# Nanobody substitutions against anti-sigma F factor antagonist

The target was the anti-sigma F factor antagonist from Bacillota.

Target sequence: MGLSLRMKRNQNVLVVRLAGELDHHTAEKVRTSIEAELDKGVSTHLVLNLADLEFMDSSGLGVILGRYKKVSQLGGKMILCSIKPSVYRLMEMSGLFKILPTYDDEERAIIACGVAS

Starting nanobody, numbered sequentially along the chain: QVQLVESGGGVVQPGRSLRLSCAASGSTSNIDEMGWYRQAPGKQRELVASILVRSGATNYADSVKGRFTISRDNSKNTMYLQMNSLKPEDTAVYYCYAIVLVSATPTNTEMDYYWGQGTQVTVSS

Modelled complex:
Amino acid sequence: MGLSLRMKRNQNVLVVRLAGELDHHTAEKVRTSIEAELDKGVSTHLVLNLADLEFMDSSGLGVILGRYKKVSQLGGKMILCSIKPSVYRLMEMSGLFKILPTYDDEERAIIACGVAS
Amino acid sequence: QVQLVESGGGVVQPGRSLRLSCAASGSTSNIDEMGWYRQAPGKQRELVASILVRSGATNYADSVKGRFTISRDNSKNTMYLQMNSLKPEDTAVYYCYAIVLVSATPTNTEMDYYWGQGTQVTVSS
């Protein structure tokens, strides 16, 4: 029961791939890692790839909203992709999709930020 | 794969010093950056200090400048944080981290973050 996190800069888009469980045990590691990369001033846009995310709770929702606020302050776009059905329900019920666009895969999400794949 | 193990934490009186160590093992040849975050009770993790492995360039939080020094012994793959003139406000769990550069092209850089399990520093009379 853990989380692995991998990050990729594609030009000015930070792509973060989460695998496992995003909950109160793992949320701070995710928040801090993403914050550290955004604070380097190279990335403006954020893509979260959730293809391998199996579980999320309210702590995970808080991380996502906090990153949305941070990216918005930078003038960038935040996009989610590859959301599994069980995690999708939680996000839908929370109203996240009213403010965050979603796509089926990472390449489409990167393109939506205005960057060639 | 990189494993990070912190050591050197403890309980000390205000004004005293401690030296934290972070030993890196595993696939350490591509470590690009190492550093320290801390988390005080009820607060979020915050950056304390960082060091770029290639250049040796360092960065410090304002609250620790002049009191803390980050350094690295390349021959032992070990990073240190010398903490002088400790204050009660420095009480926290200290976590070391490492950033491993997995690949780099002109348009695409892939990296992994690794975190230690933390070491407690308590500054109290």

Every structure and binding outcome here was computed, and none was measured.

## Design 1: M111→F

The binder's M111, in CDR3, made a backbone-to-backbone hydrogen bond with target M7. It also lay against M7 and R9 on that strand and E37 on a target helix.

With phenylalanine there, the nanobody was predicted to bind better. F111 kept all these contacts and added target K8, while binder D112 gained packing against target R6. A broad, rigid ring probably filled the space between strand and helix more fully than methionine had. This design became the running best.

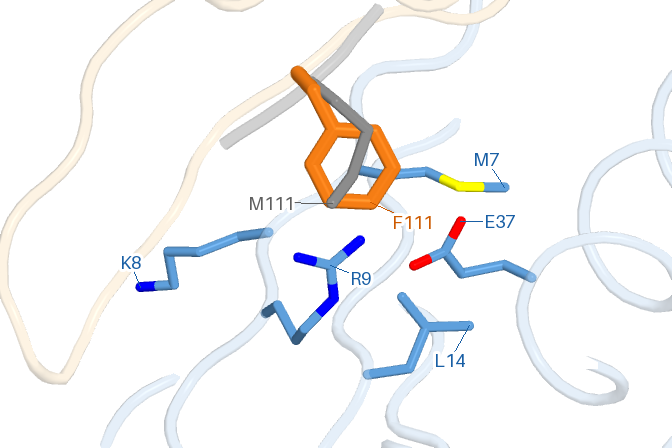
M111→F beside target M7, K8, R9 and E37, with the old side chain in gray, the new one in orange and target residues in blue. Dashes in these pictures mark polar contacts in a single prediction; the description keeps to bonds found in a majority of the models.

## Design 2: Y113→S

Further along CDR3, Y113 rested against target M7, S33, A36 and E37 and formed a hydrogen bond with E37.

Serine was predicted to bind worse than the running best. S113 made only a hydrogen bond to target S33, and binder D112 no longer packed against target R6. So short a side chain apparently could neither cover the same surface nor reach E37.

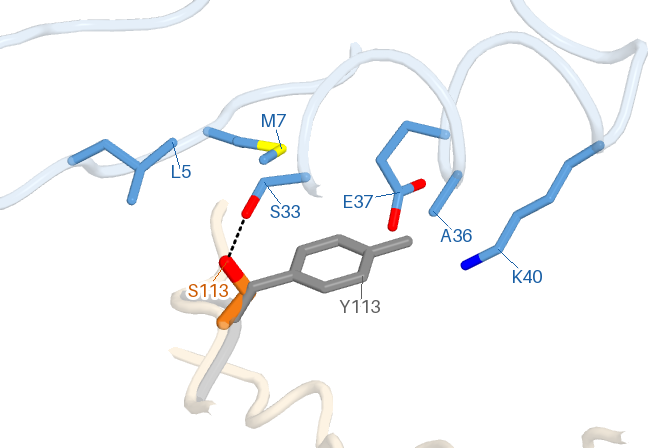
Y113→S with target M7, S33, A36 and E37.

## Design 3: F111→L

In the running best, the ring of F111 lay against target M7, K8, R9 and E37.

Predicted binding was far worse with leucine. The backbone hydrogen bond to M7 survived, but all the packing disappeared. Leucine is hydrophobic, like methionine and phenylalanine, so the loss suggested that reach and shape mattered here as well.

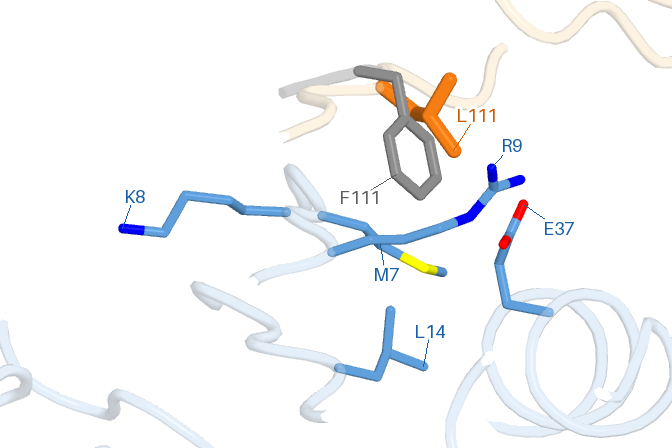
F111→L among target M7, K8, R9 and E37.

## Design 4: F111→I

Isoleucine, which branches close to the backbone, next replaced the ring that touched target M7, K8, R9 and E37.

This design was predicted to bind much worse. I111 retained the backbone bond and packing against M7 and E37, but missed K8 and R9. Binder framework residue Y37 also lost contact with target A36. The compact side chain seemed to fill only part of the site.

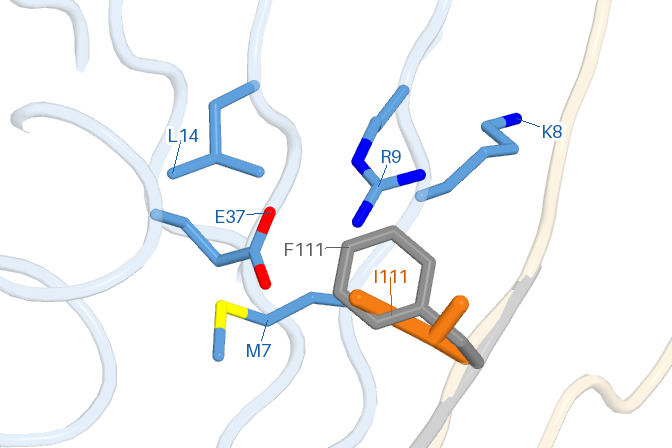
F111→I shown against target M7, K8, R9 and E37.

## Design 5: T107→Q

In the running best, CDR3 residue T107 only grazed target R9, N10 and Q11, where the strand gives way to a loop.

Glutamine left predicted binding about the same. Q107 brushed R9 and N10, and its longer polar side chain found no firm partner. There was probably little to lose at this edge of the interface. The running best kept T107.

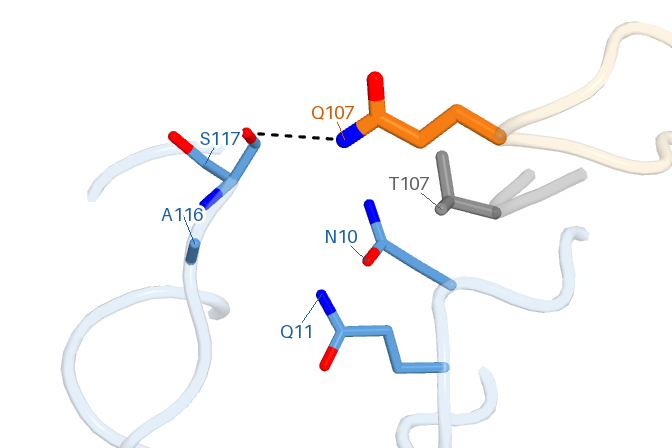
T107→Q near target N10 and Q11.

## Design 6: F111→V

Valine, a smaller relative of isoleucine, took the place of F111 and its packing against target M7, K8, R9 and E37.

The nanobody was predicted to bind far worse. V111 still hydrogen-bonded to the M7 backbone but packed against M7 alone, and binder Y37 again lost target A36. Valine was presumably too short to bridge the strand and the helix.

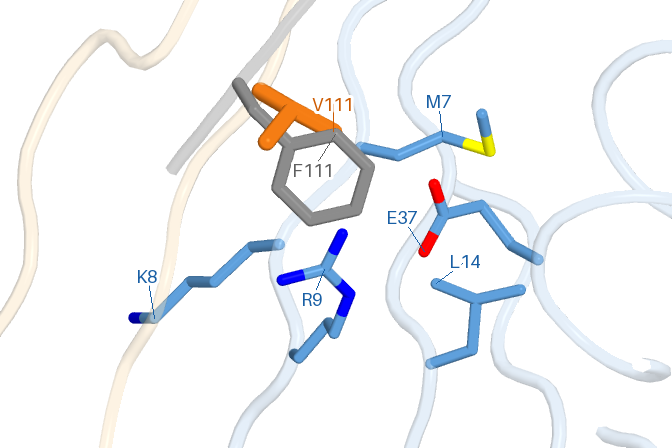
F111→V with target M7, K8, R9 and E37 around it.

## Design 7: T107→N

Asparagine replaced T107, which had only light contact with target R9, N10 and Q11.

The design was predicted to bind about as well as the running best, which stayed as it was. N107 made a backbone-to-backbone hydrogen bond with Q11. Threonine had made the same bond in the starting design, so it did not appear to need a particular side chain.

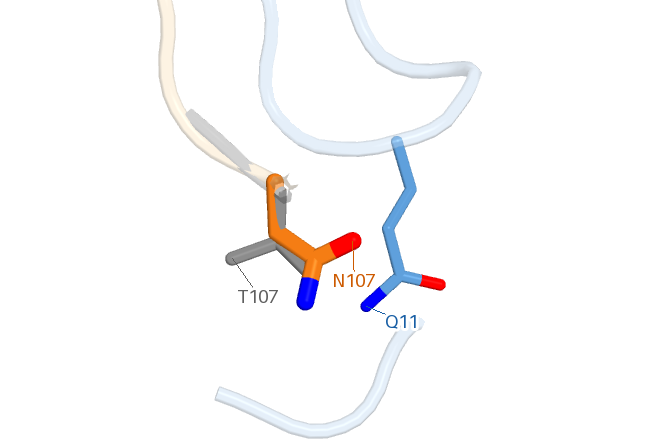
T107→N next to target Q11.

## Design 8: F111→G

Glycine removed the entire side chain that had lain against target M7, K8, R9 and E37.

Predicted binding became much worse. The complex could not be modelled with confidence, so no new contacts could be assigned. Glycine offers almost no packing surface and makes a backbone more flexible, and either effect could have unsettled the pairing of CDR3 with the target strand.

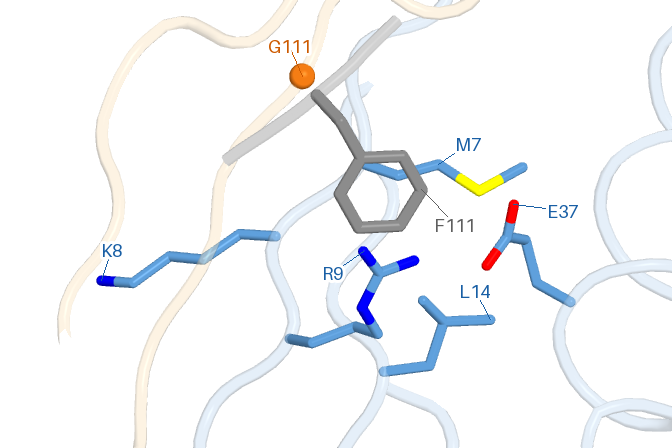
F111→G and target M7, K8, R9 and E37.

## Design 9: Y113→F

Y113 packed against target M7, S33, A36 and E37 and hydrogen-bonded to E37. Phenylalanine kept its ring but removed its hydroxyl.

This nanobody was predicted to bind far worse. F113 still touched M7, S33 and A36, but both the bond and the packing with E37 vanished, as did binder D112's packing against target R6. The comparison pointed to a hydrogen-bond donor for the E37 carboxylate as an important feature of this position.

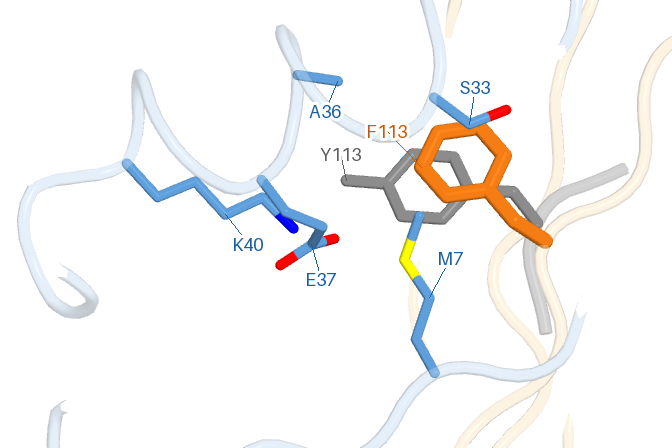
Y113→F facing target M7, S33, A36 and E37.

## Design 10: Y113→L

Leucine was substituted for the tyrosine that covered target M7, S33, A36 and E37 and bonded to E37.

The prediction was for much worse binding. L113 packed only against S33, probably because it lacked the breadth of a ring, and it had no donor to offer E37. The contacts did not clearly explain why leucine and phenylalanine both fared worse than the much smaller serine.

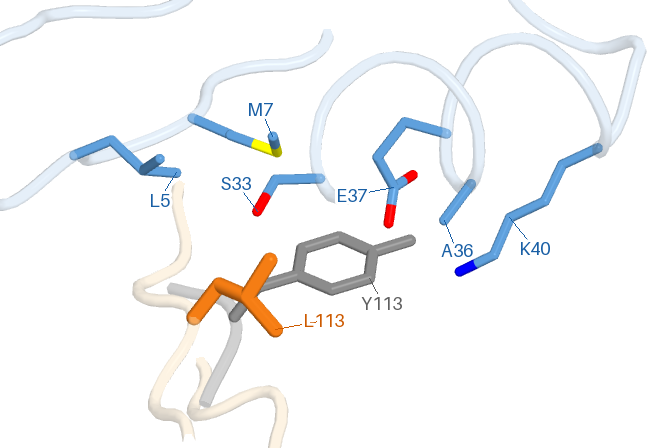
Y113→L beside target M7, S33, A36 and E37.

## Design 11: Y113→W

Tryptophan brought a larger ring system to the site where Y113 touched target M7, S33, A36 and E37 and hydrogen-bonded to E37.

It was predicted to bind better. W113 preserved all of those contacts, including the hydrogen bond. Its indole ring has an NH group, so it plausibly supplied the donor while covering more surface than tyrosine.

Elsewhere, binder Q44 gained packing against target E28. Binder Y37 and V102 lost their contacts with target A36 and R6, respectively, and the salt bridge from binder E110 to target R17 disappeared. The design, carrying M111→F/Y113→W, became the running best.

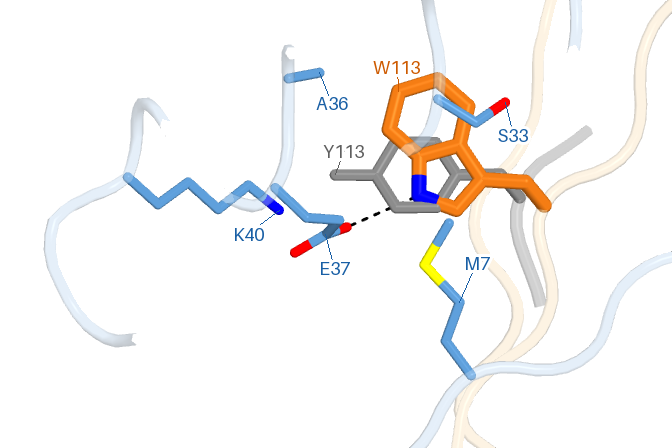
Y113→W against target M7, S33, A36 and E37.

## Design 12: E110→D

In the new running best, CDR3 residue E110 packed against target K8. Aspartate kept the negative charge on a shorter side chain.

Binding was predicted to be worse. D110 still packed against K8, so the contacts did not account for the decline. One possibility was that glutamate, which generally suits an extended backbone better than aspartate, helped CDR3 lie along the target strand.

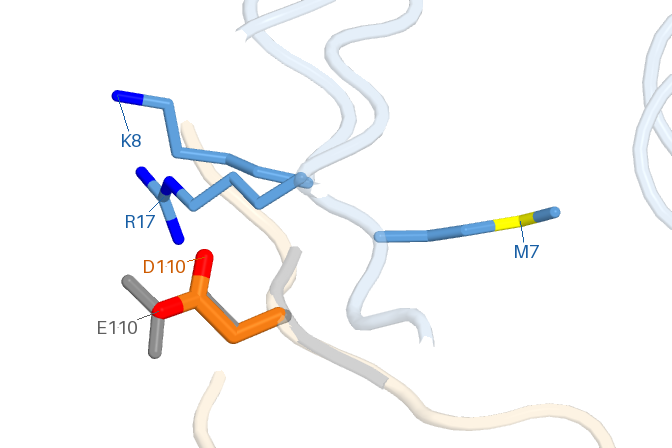
E110→D near target M7, K8 and R17.

## Design 13: W113→K

W113 lay across target M7, S33, A36 and E37 and donated a hydrogen bond to E37. Lysine put a flexible, positively charged side chain in its place.

The result was predicted to bind far worse. K113 touched only S33 and formed no salt bridge with E37. Binder framework residue W115 also lost its packing against target T32 and its hydrogen bond to S33, although binder V102 and E110 regained their contacts with target R6 and R17. Opposite charge apparently could not substitute for a donor held in place on a flat ring.

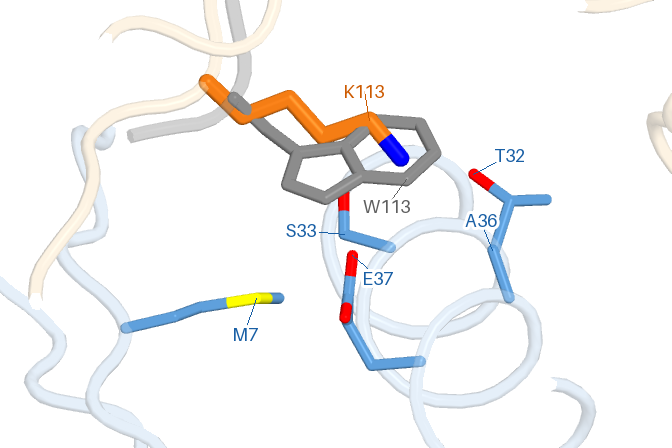
W113→K with target M7, T32, S33, A36 and E37.

## Design 14: F111→Y

With W113 present, F111 packed against target M7, R9 and E37 and kept its backbone bond to M7. Tyrosine added a hydroxyl to the tip of the ring.

Much worse binding was predicted. Y111 held the backbone bond but lost all the packing, and the return of binder E110's salt bridge to target R17 did not compensate. The hydroxyl may have been too bulky or too polar for the site, displacing the ring.

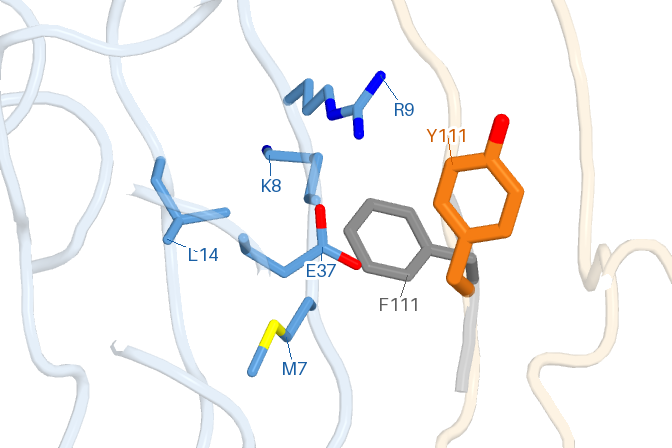
F111→Y among target M7, K8, R9 and E37.

## Design 15: F111→L alongside W113

Leucine again replaced F111, this time in the running best containing W113, where the phenylalanine touched target M7, R9 and E37.

The nanobody was once more predicted to bind far worse. L111 kept the backbone bond to M7 but packed only against E37. The nearby tryptophan did not make up for the missing ring, suggesting that each position had its own space to fill.

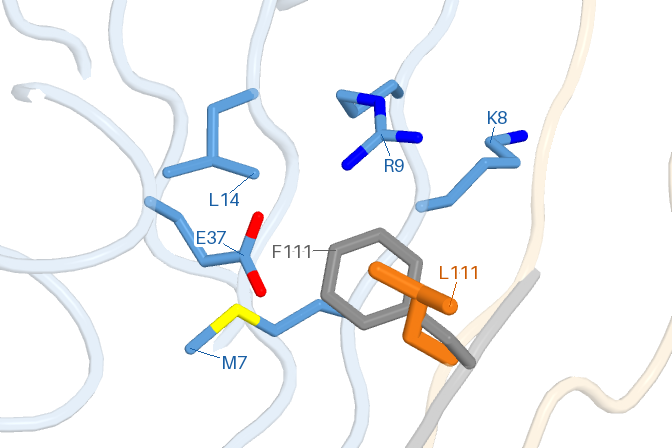
F111→L in the W113 design, beside target M7, K8, R9 and E37.

## Design 16: I99→V

Near the start of CDR3, I99 made only glancing contact with target E37 and K40. Valine shortened it by one carbon.

Predicted binding was essentially unchanged, and the running best kept I99. V99 skimmed E37 alone, and binder E110 recovered its salt bridge to target R17. The extra carbon had probably contributed little.

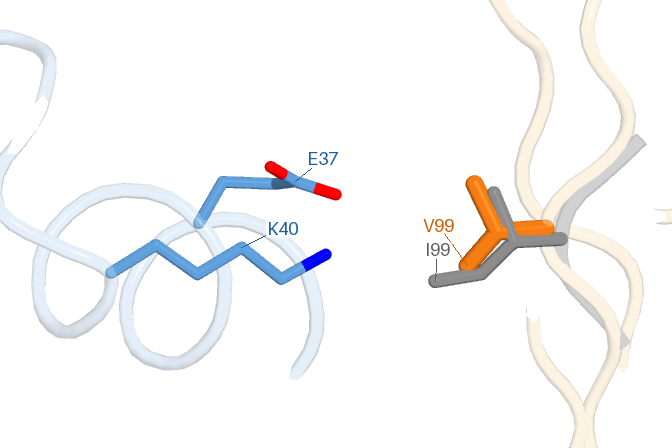
I99→V near target E37 and K40.

## The resulting nanobody

The best design overall was design 11, with M111→F/Y113→W. It was predicted to bind better than the starting nanobody, and its interface was modelled with moderate confidence.

Final sequence: QVQLVESGGGVVQPGRSLRLSCAASGSTSNIDEMGWYRQAPGKQRELVASILVRSGATNYADSVKGRFTISRDNSKNTMYLQMNSLKPEDTAVYYCYAIVLVSATPTNTEFDWYWGQGTQVTVSS

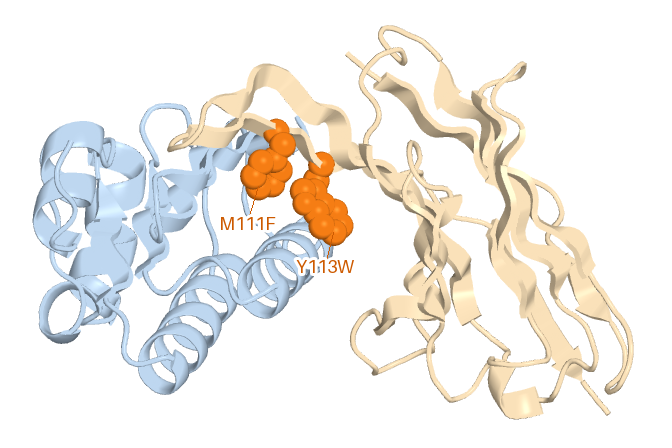
The whole final complex, with the target in pale blue, the binder in pale orange and the side chains at M111→F/Y113→W as orange spheres.

## What the target wanted from a binder

The predictions favored a CDR3 running along the target strand, with backbone hydrogen bonds from binder T107, T109 and F111 to target Q11, R9 and M7. Binder D112 added a salt bridge to target R6. On the helix, binder framework residues Y37, Q44, R45 and W115 covered the stretch from target E28 to S33, and CDR1 residue E33 paired with target K40. These framework and CDR1 residues were never varied, so their individual importance remained untested.

The clearest preferences lay at binder positions 111 and 113, each touching both strand and helix. At 111, the predictions favored a long, nonpolar side chain reaching target M7, R9 and E37, with phenylalanine ahead of methionine. At 113, they favored a broad ring able to donate a hydrogen bond to target E37, with tryptophan ahead of tyrosine. Glutamate was preferred to aspartate at binder 110, although its salt bridge to target R17 was a poor guide to outcome. Binder positions 99 and 107 tolerated the conservative or polar substitutions tried.

The predictions argued against glycine, branched aliphatic side chains or tyrosine at 111, and against any side chain at 113 that lacked either the ring or the donor.